Scientist: The target is the antibiotic biosynthesis monooxygenase from Pseudanabaena sp. PCC 7367.

Target sequence: MMTDLRYYAFATISVKPEFFADAKQAILAILPQTLAEEGCEMFTLHTDYDGVDYDEAEPILYLYEIFADEAAFNFHHAQAYTKQVFEKYKTWLAGEVIIKRLKRLPPEI

Starting minibinder: NESSEEEEELLAKVRAMGKESPEFRESLVEEVARASLSEEMVERILEAAVEVAEAAEGGEPSEQVLYLLQVLARIRRILRNQ

The predicted pose of the binder on its target:
Amino acid sequence: MMTDLRYYAFATISVKPEFFADAKQAILAILPQTLAEEGCEMFTLHTDYDGVDYDEAEPILYLYEIFADEAAFNFHHAQAYTKQVFEKYKTWLAGEVIIKRLKRLPPEI
Amino acid sequence: NESSEEEEELLAKVRAMGKESPEFRESLVEEVARASLSEEMVERILEAAVEVAEAAEGGEPSEQVLYLLQVLARIRRILRNQ
Repeated sequence: MMTDLRYYAFATISVKPEFFADAKQAILAILPQTLAEEGCEMFTLHTDYDGVDYDEAEPILYLYEIFADEAAFNFHHAQAYTKQVFEKYKTWLAGEVIIKRLKRLPPEI
Repeated sequence: NESSEEEEELLAKVRAMGKESPEFRESLVEEVARASLSEEMVERILEAAVEVAEAAEGGEPSEQVLYLLQVLARIRRILRNQ
């Protein structure tokens, strides 16, 4: 099969410094349900290598996500637990969440 | 038969892991990561891990339970692509 139907996503979440811990925890709280989704293949949370310092800089959370296809990606975003995170984020974010769909380059591992 | 018994032992350990020490949980994650699991057993263990995570006091699953969930999702992906 030469066509890869997977949805690879990279999300960048800029957070107000005082809400970084809350924003991180909100994602950690939905990891069990997210990882249990039939079409979720990877869902990993990161921050900048030096990014735990709240002085002078807005901290950033990164998500690398792999879903079996676009329908699986949409299913995740339709879930109540996901929508509740976005509702909380309206207060916590320093800017809009940026989600970029990626193409995986060979070889695939 | 011996492989199936080993899988059932892992499932039982996962179901109990929330009440165990951090060291027990860390060892269990390594055991699962190295195990040869059937697709059916991966689903059962994943479901059990979700239940442990949802039962966590204060709504904060342990780091080990979260790592286990990520390991299981990767194993499931590998098995489904075979």

Colleague: Every structure and effect on binding here comes from computation, not from measurement.

Scientist: The first mutant carries E43K and L69A. Binder Glu43 has no lasting target contact, and Leu69 rests against the target's Pro32 and Leu35. What happens?

Colleague: The pair is predicted to boost binding greatly, so this becomes the working design. Lys43 forms a salt bridge with target Glu38, while Ala69 keeps only Pro32. Binder Val50 and Glu54 now reach target Gln33, and binder Pro61 meets Ala29. Charge pairing and a closer fit may both contribute.

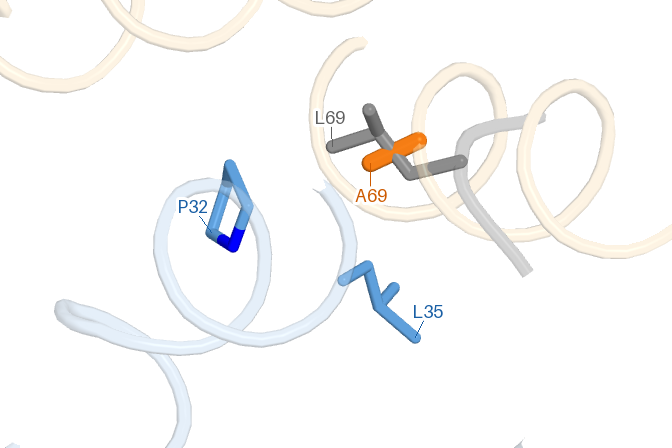
L69A beside target Pro32 and Leu35, with the old side chain gray, the new one orange and target residues blue. Each close-up shows one of several predicted models, with close polar atoms joined by dashes; the text goes by what most predictions agree on, which may be fewer bonds.

Scientist: What about G59T with A69K? Binder Gly59, in a loop, grazes target Ala29, and Ala69 sits on Pro32.

Colleague: Predicted binding is sharply reduced, and the binder cannot be placed reliably. With no contacts to read, I can only infer that lysine's long, charged side chain suits this nonpolar patch poorly, or that the loop needs glycine's flexibility.

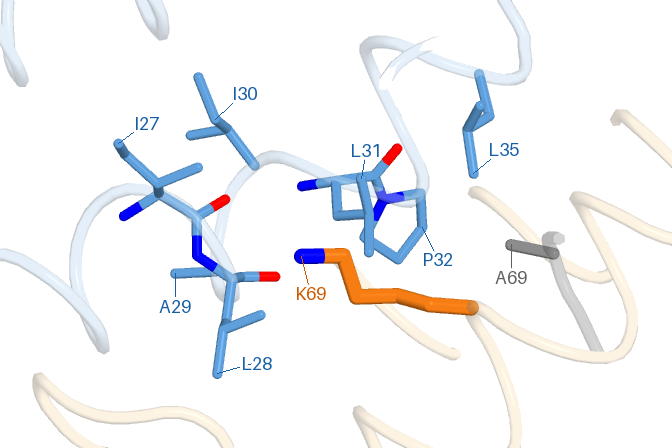
A69K laid onto the earlier pose, near target Ile27 through Pro32 and Leu35.

Scientist: Next come L46I and E54G, in the binder's third helix. Leu46 leans on target Ala36, and Glu54 hydrogen-bonds to Gln33.

Colleague: The predicted effect is strongly negative. Ile46 still meets Ala36, but Gly54 loses hold of the target. Glycine and beta-branched isoleucine are both poorer helix formers than the residues they replace, which may matter alongside the lost bond.

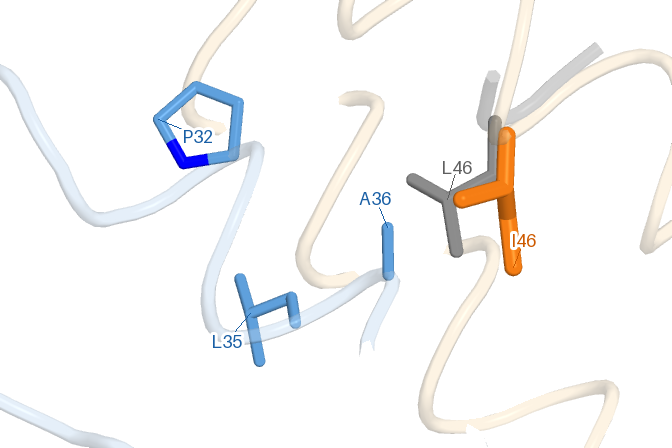
L46I with target Pro32, Leu35 and Ala36.

Scientist: And L46Q with E47Q? That is the same leucine on target Ala36, plus a glutamate with no consistent contact.

Colleague: Predicted binding is improved, and both swaps join the working design. Gln46 stays against Ala36 and adds a hydrogen bond to the target's Leu35 backbone, while Gln47 remains unengaged. Binder Arg76 gains a bond to the Ala36 backbone, though Glu54 loses its bond to Gln33. Glutamine probably suits this helix end because it can both pack and satisfy exposed backbone, but the swaps aren't separated.

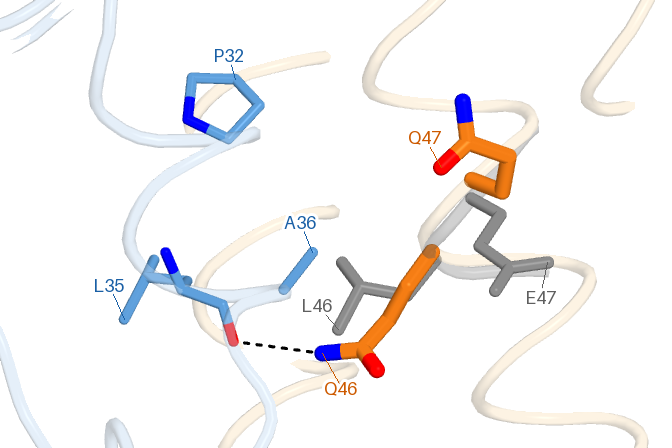
L46Q and E47Q near target Pro32, Leu35 and Ala36.

Scientist: Now V65Q and N81E, in the fourth helix. Val65 just brushes target Pro32, and Asn81 is in faint contact with Arg6.

Colleague: They are predicted to diminish binding substantially. Gln65 makes no stable contact, and Glu81 forms no salt bridge with Arg6 despite the opposite charge. Binder Arg80 switches its salt bridge from target Glu38 to Glu41. Added negative charge near those glutamates could be unfavorable, but the contacts hardly explain so large a drop.

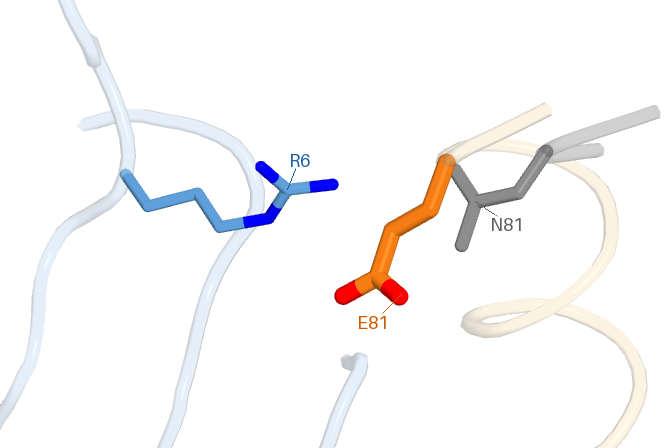
N81E and target Arg6.

Scientist: How do Q70F and A73W fare? Both old residues lie against target Leu35, and Gln70 also hydrogen-bonds to the Phe43 backbone.

Colleague: Predicted binding falls steeply. Trp73 reaches target Leu35, Glu41 and Met42 and bonds to the Cys40 backbone, and binder Arg76 and Arg77 gain salt bridges. But Phe70 loses the backbone bond and scarcely meets Leu35, Arg76 releases the Leu35 and Glu37 backbone, and binder Leu66 leaves Leu31. The bulky rings seem to make new contacts by displacing better ones.

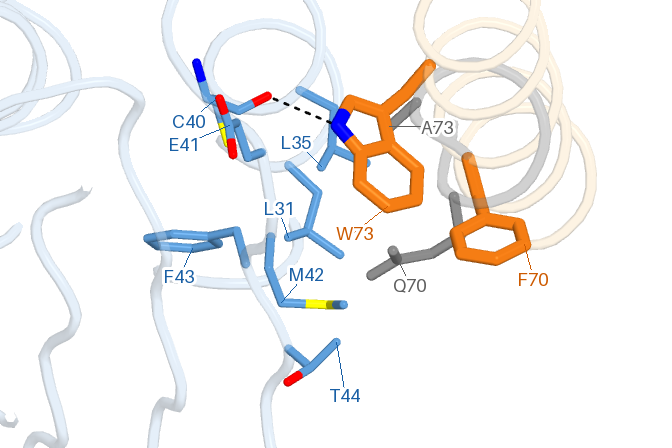
A73W and Q70F with target Leu31, Leu35 and Cys40 through Thr44.

Scientist: Consider E60K with R76K. Binder Glu60 rests on target Gln25, and Arg76 hydrogen-bonds to the backbone of Leu35, Ala36, Glu37 and Cys40.

Colleague: The predicted effect is negative. Lys60 keeps the Gln25 contact, but Lys76 only skims Leu35, Ala36 and Glu37. Arginine's broad guanidinium group can donate to several backbone carbonyls at once, so retaining just the charge is probably insufficient.

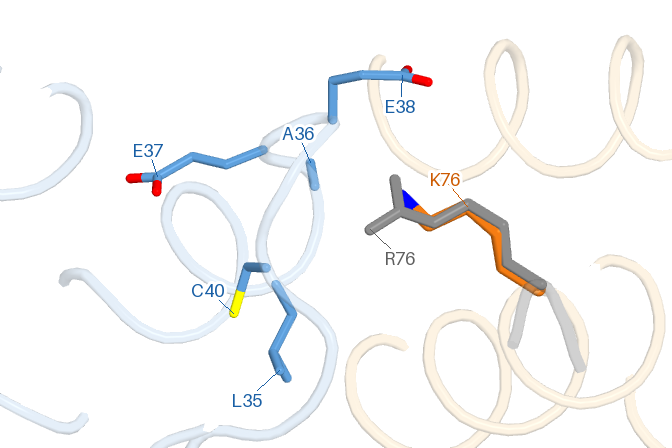
R76K facing target Leu35 through Glu38 and Cys40.

Scientist: Suppose R76K comes with V50A instead. Arg76 has those backbone bonds, and binder Val50 packs against target Pro32 and Gln33.

Colleague: That combination is predicted to diminish binding severely. Lys76 bonds to Leu35 and Glu37 this time, but misses Ala36 and Cys40. Ala50 touches the same residues as valine, presumably covering less surface, which may explain why this pairing costs more than the previous one.

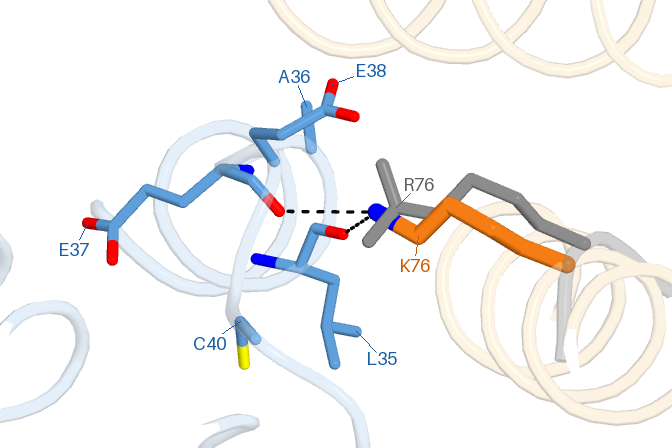
R76K with target Leu35, Ala36, Glu37, Glu38 and Cys40.

Scientist: What of R76N and R77K? Beside Arg76 and its backbone bonds, binder Arg77 lies along target Glu41 and bonds to its backbone.

Colleague: Predicted binding is greatly reduced, and no dependable complex emerges. Asparagine is likely too short to span the carbonyls that arginine reaches, and lysine at 77 may add to the loss.

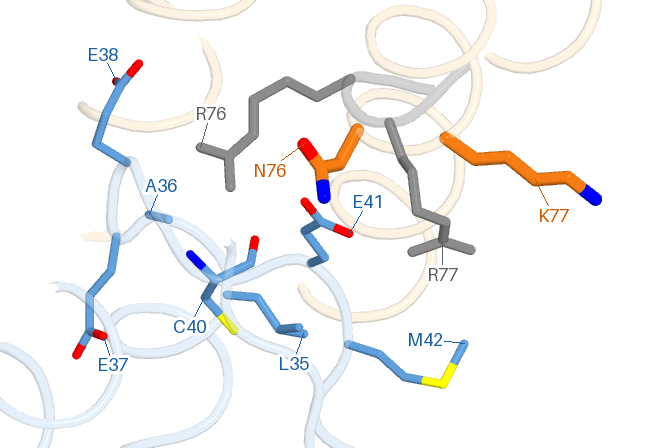
R76N and R77K laid onto the earlier pose, by target Leu35 through Glu38 and Cys40 through Met42.

Scientist: Another mutant pairs A69M with Q70F. Ala69 touches target Pro32, and Gln70 has Leu35 and the Phe43 backbone.

Colleague: Here the predicted effect is negative. Met69 spreads over target Pro32, Leu35 and Ala36, Phe70 over Leu31, Leu35 and Thr44, and binder Pro61 picks up Pro32. However, the bond to Phe43 disappears, as does Arg76's bond to Ala36. Extra nonpolar contact apparently fails to repay those backbone bonds.

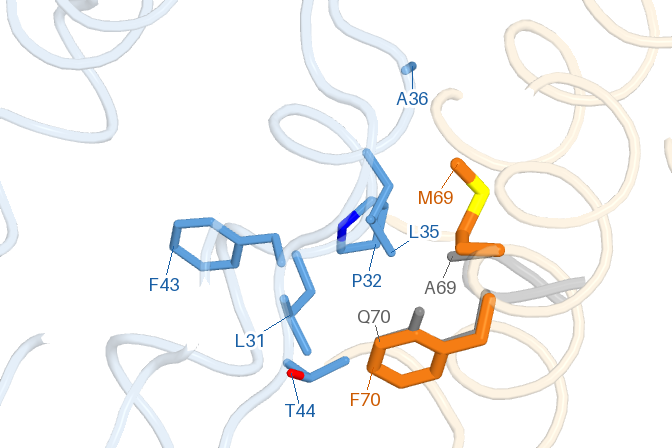
Q70F and A69M among target Leu31, Pro32, Leu35, Ala36, Phe43 and Thr44.

Scientist: Then K43M and V50L? Binder Lys43 pairs with target Glu38, and Val50 sits against Pro32 and Gln33.

Colleague: Predicted binding drops a long way. Neutral Met43 cannot form the salt bridge and hardly reaches Glu38. Leu50 keeps valine's partners, but binder Gln46 comes off Ala36, and Arg77 loses its bond to the Glu41 backbone. The missing charge is a plausible cause, and the larger leucine may also shift the fit.

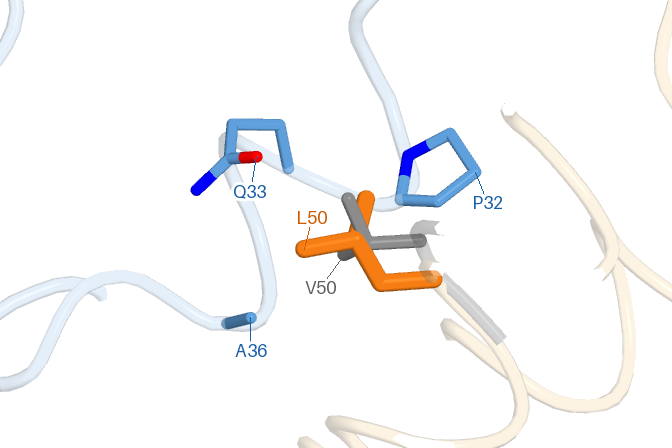
V50L against target Pro32, Gln33 and Ala36.

Scientist: Take K43E with L66M. Lys43 has that salt bridge, and binder Leu66 nestles among target Leu28, Leu31 and Pro32.

Colleague: The predicted effect is large and negative. Glu43 puts like charge beside target Glu38, and Met66 retains only Leu28. Binder Gln70 gains Leu31 but loses its backbone bond, while Arg76 and Arg77 lose theirs to Ala36 and Glu41. Repulsion and looser packing could each be involved.

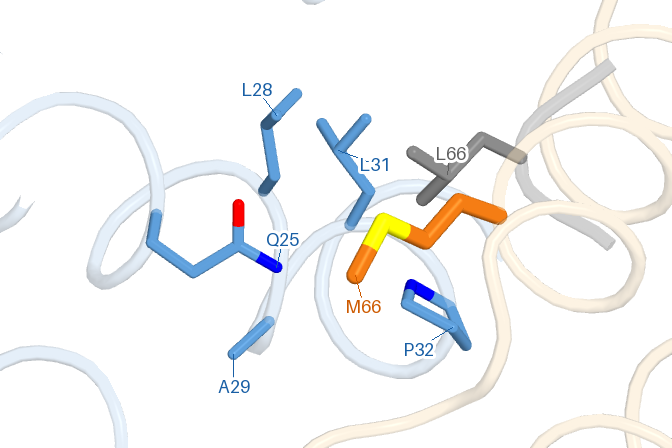
L66M with target Gln25, Leu28, Ala29, Leu31 and Pro32.

Scientist: How about Q46I and R76L? Both old residues bond to the backbone around target Leu35, and Gln46 also contacts Ala36.

Colleague: They are predicted to diminish binding heavily, leaving the binder's placement uncertain. Neither new side chain can donate a hydrogen bond, so the target's carbonyls would presumably be covered without partners.

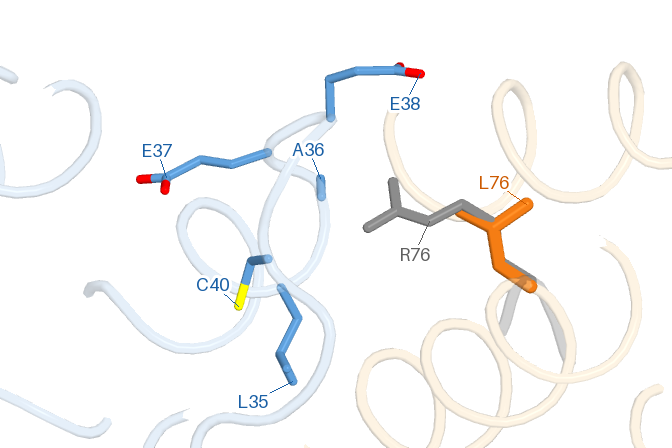
R76L laid onto the earlier pose, near target Leu35 through Glu38 and Cys40.

Scientist: And E60N with V65E? Binder Glu60 lies on target Gln25, and Val65 lightly touches Pro32.

Colleague: Predicted binding is much reduced. Asn60 still meets Gln25, Glu65 has no persistent contact, and the salt bridge from binder Lys43 to target Glu38 vanishes. Both mutants with a polar residue at 65 fare poorly, so valine may support the binder's own packing. That is tentative, since each carries another swap.

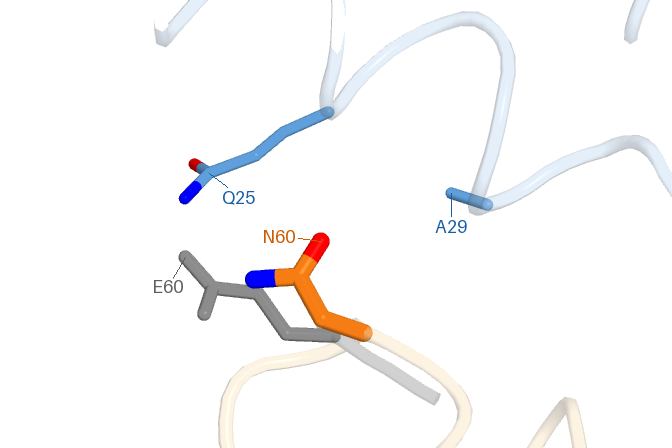
E60N near target Gln25 and Ala29.

Scientist: What do E54T and L66I do? Binder Glu54 now only grazes target Gln33, while Leu66 contacts Leu28, Leu31 and Pro32.

Colleague: Predicted binding is essentially unchanged, so the working design stays. Thr54 also grazes Gln33. Ile66 keeps only Leu28, and binder Gln70 loses both Leu35 and its bond to Phe43. The contacts don't explain this tolerance. It does suggest that similar losses in earlier mutants, including the one with Met66, are not the whole reason for their decline.

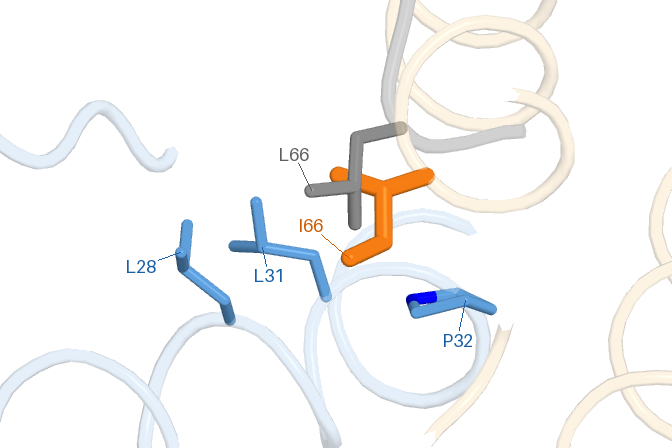
L66I beside target Leu28, Leu31 and Pro32.

Scientist: What happens with Q46Y and R76W? Gln46 holds the target's Leu35 backbone and touches Ala36, and Arg76 bonds to the backbone from Leu35 to Glu37 and at Cys40.

Colleague: The predicted effect is strongly negative, with no trustworthy docked structure. Both aromatics can donate a hydrogen bond, but their rigid rings probably crowd the site and cannot reproduce arginine's network.

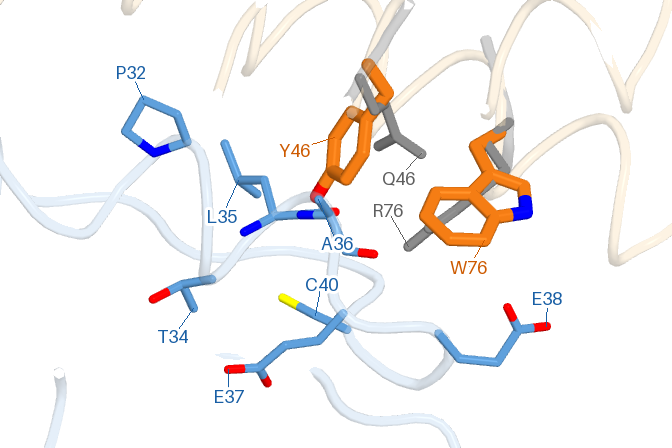
R76W and Q46Y laid onto the earlier pose, by target Pro32, Thr34 through Glu38 and Cys40.

Scientist: Which design comes out best overall?

Colleague: The one carrying E43K, L46Q, E47Q and L69A. Its predicted binding is greatly improved over the start, and its modelled interface is confident.

Final sequence: NESSEEEEELLAKVRAMGKESPEFRESLVEEVARASLSEEMVKRIQQAAVEVAEAAEGGEPSEQVLYLAQVLARIRRILRNQ

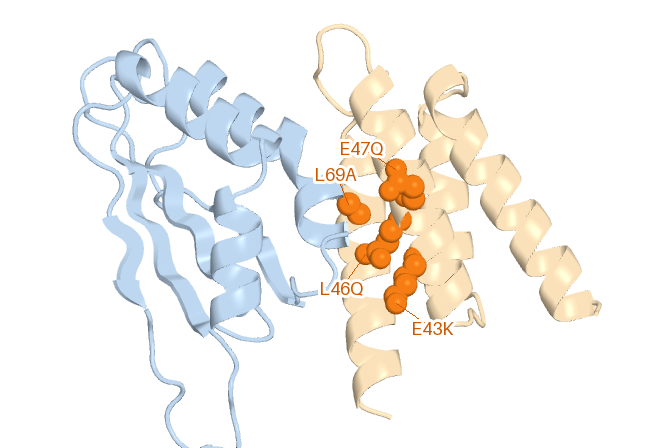
The final complex, with the target pale blue, the binder pale orange and side chains that differ from the start as orange spheres.

Scientist: So what does this target want from a binder?

Colleague: The predictions favor hydrogen-bond donors aimed at the target backbone from Leu35 to Cys40. Binder Arg76 is the clearest case, since every mutant replacing it loses ground, and Gln46 joins in at Leu35. Gln70 and Arg77 extend the backbone bonding to target Phe43 and Glu41, though Gln70's bond can be lost without an evident net cost. Target Glu38 calls for positive partners, here Lys43 and Arg80.

Around target Pro32 and Leu35, the predictions favor compact nonpolar side chains: binder Val50, Ala53, Ala69 and Ala73, with leucine or perhaps isoleucine at 66. They disfavor extra bulk at 69, aromatics at 46, 70, 73 and 76, a neutral or acidic residue at 43, polar residues at 65 and glycine at 54. All the swaps come in pairs, so these preferences are inferences, firmest where several mutants agree.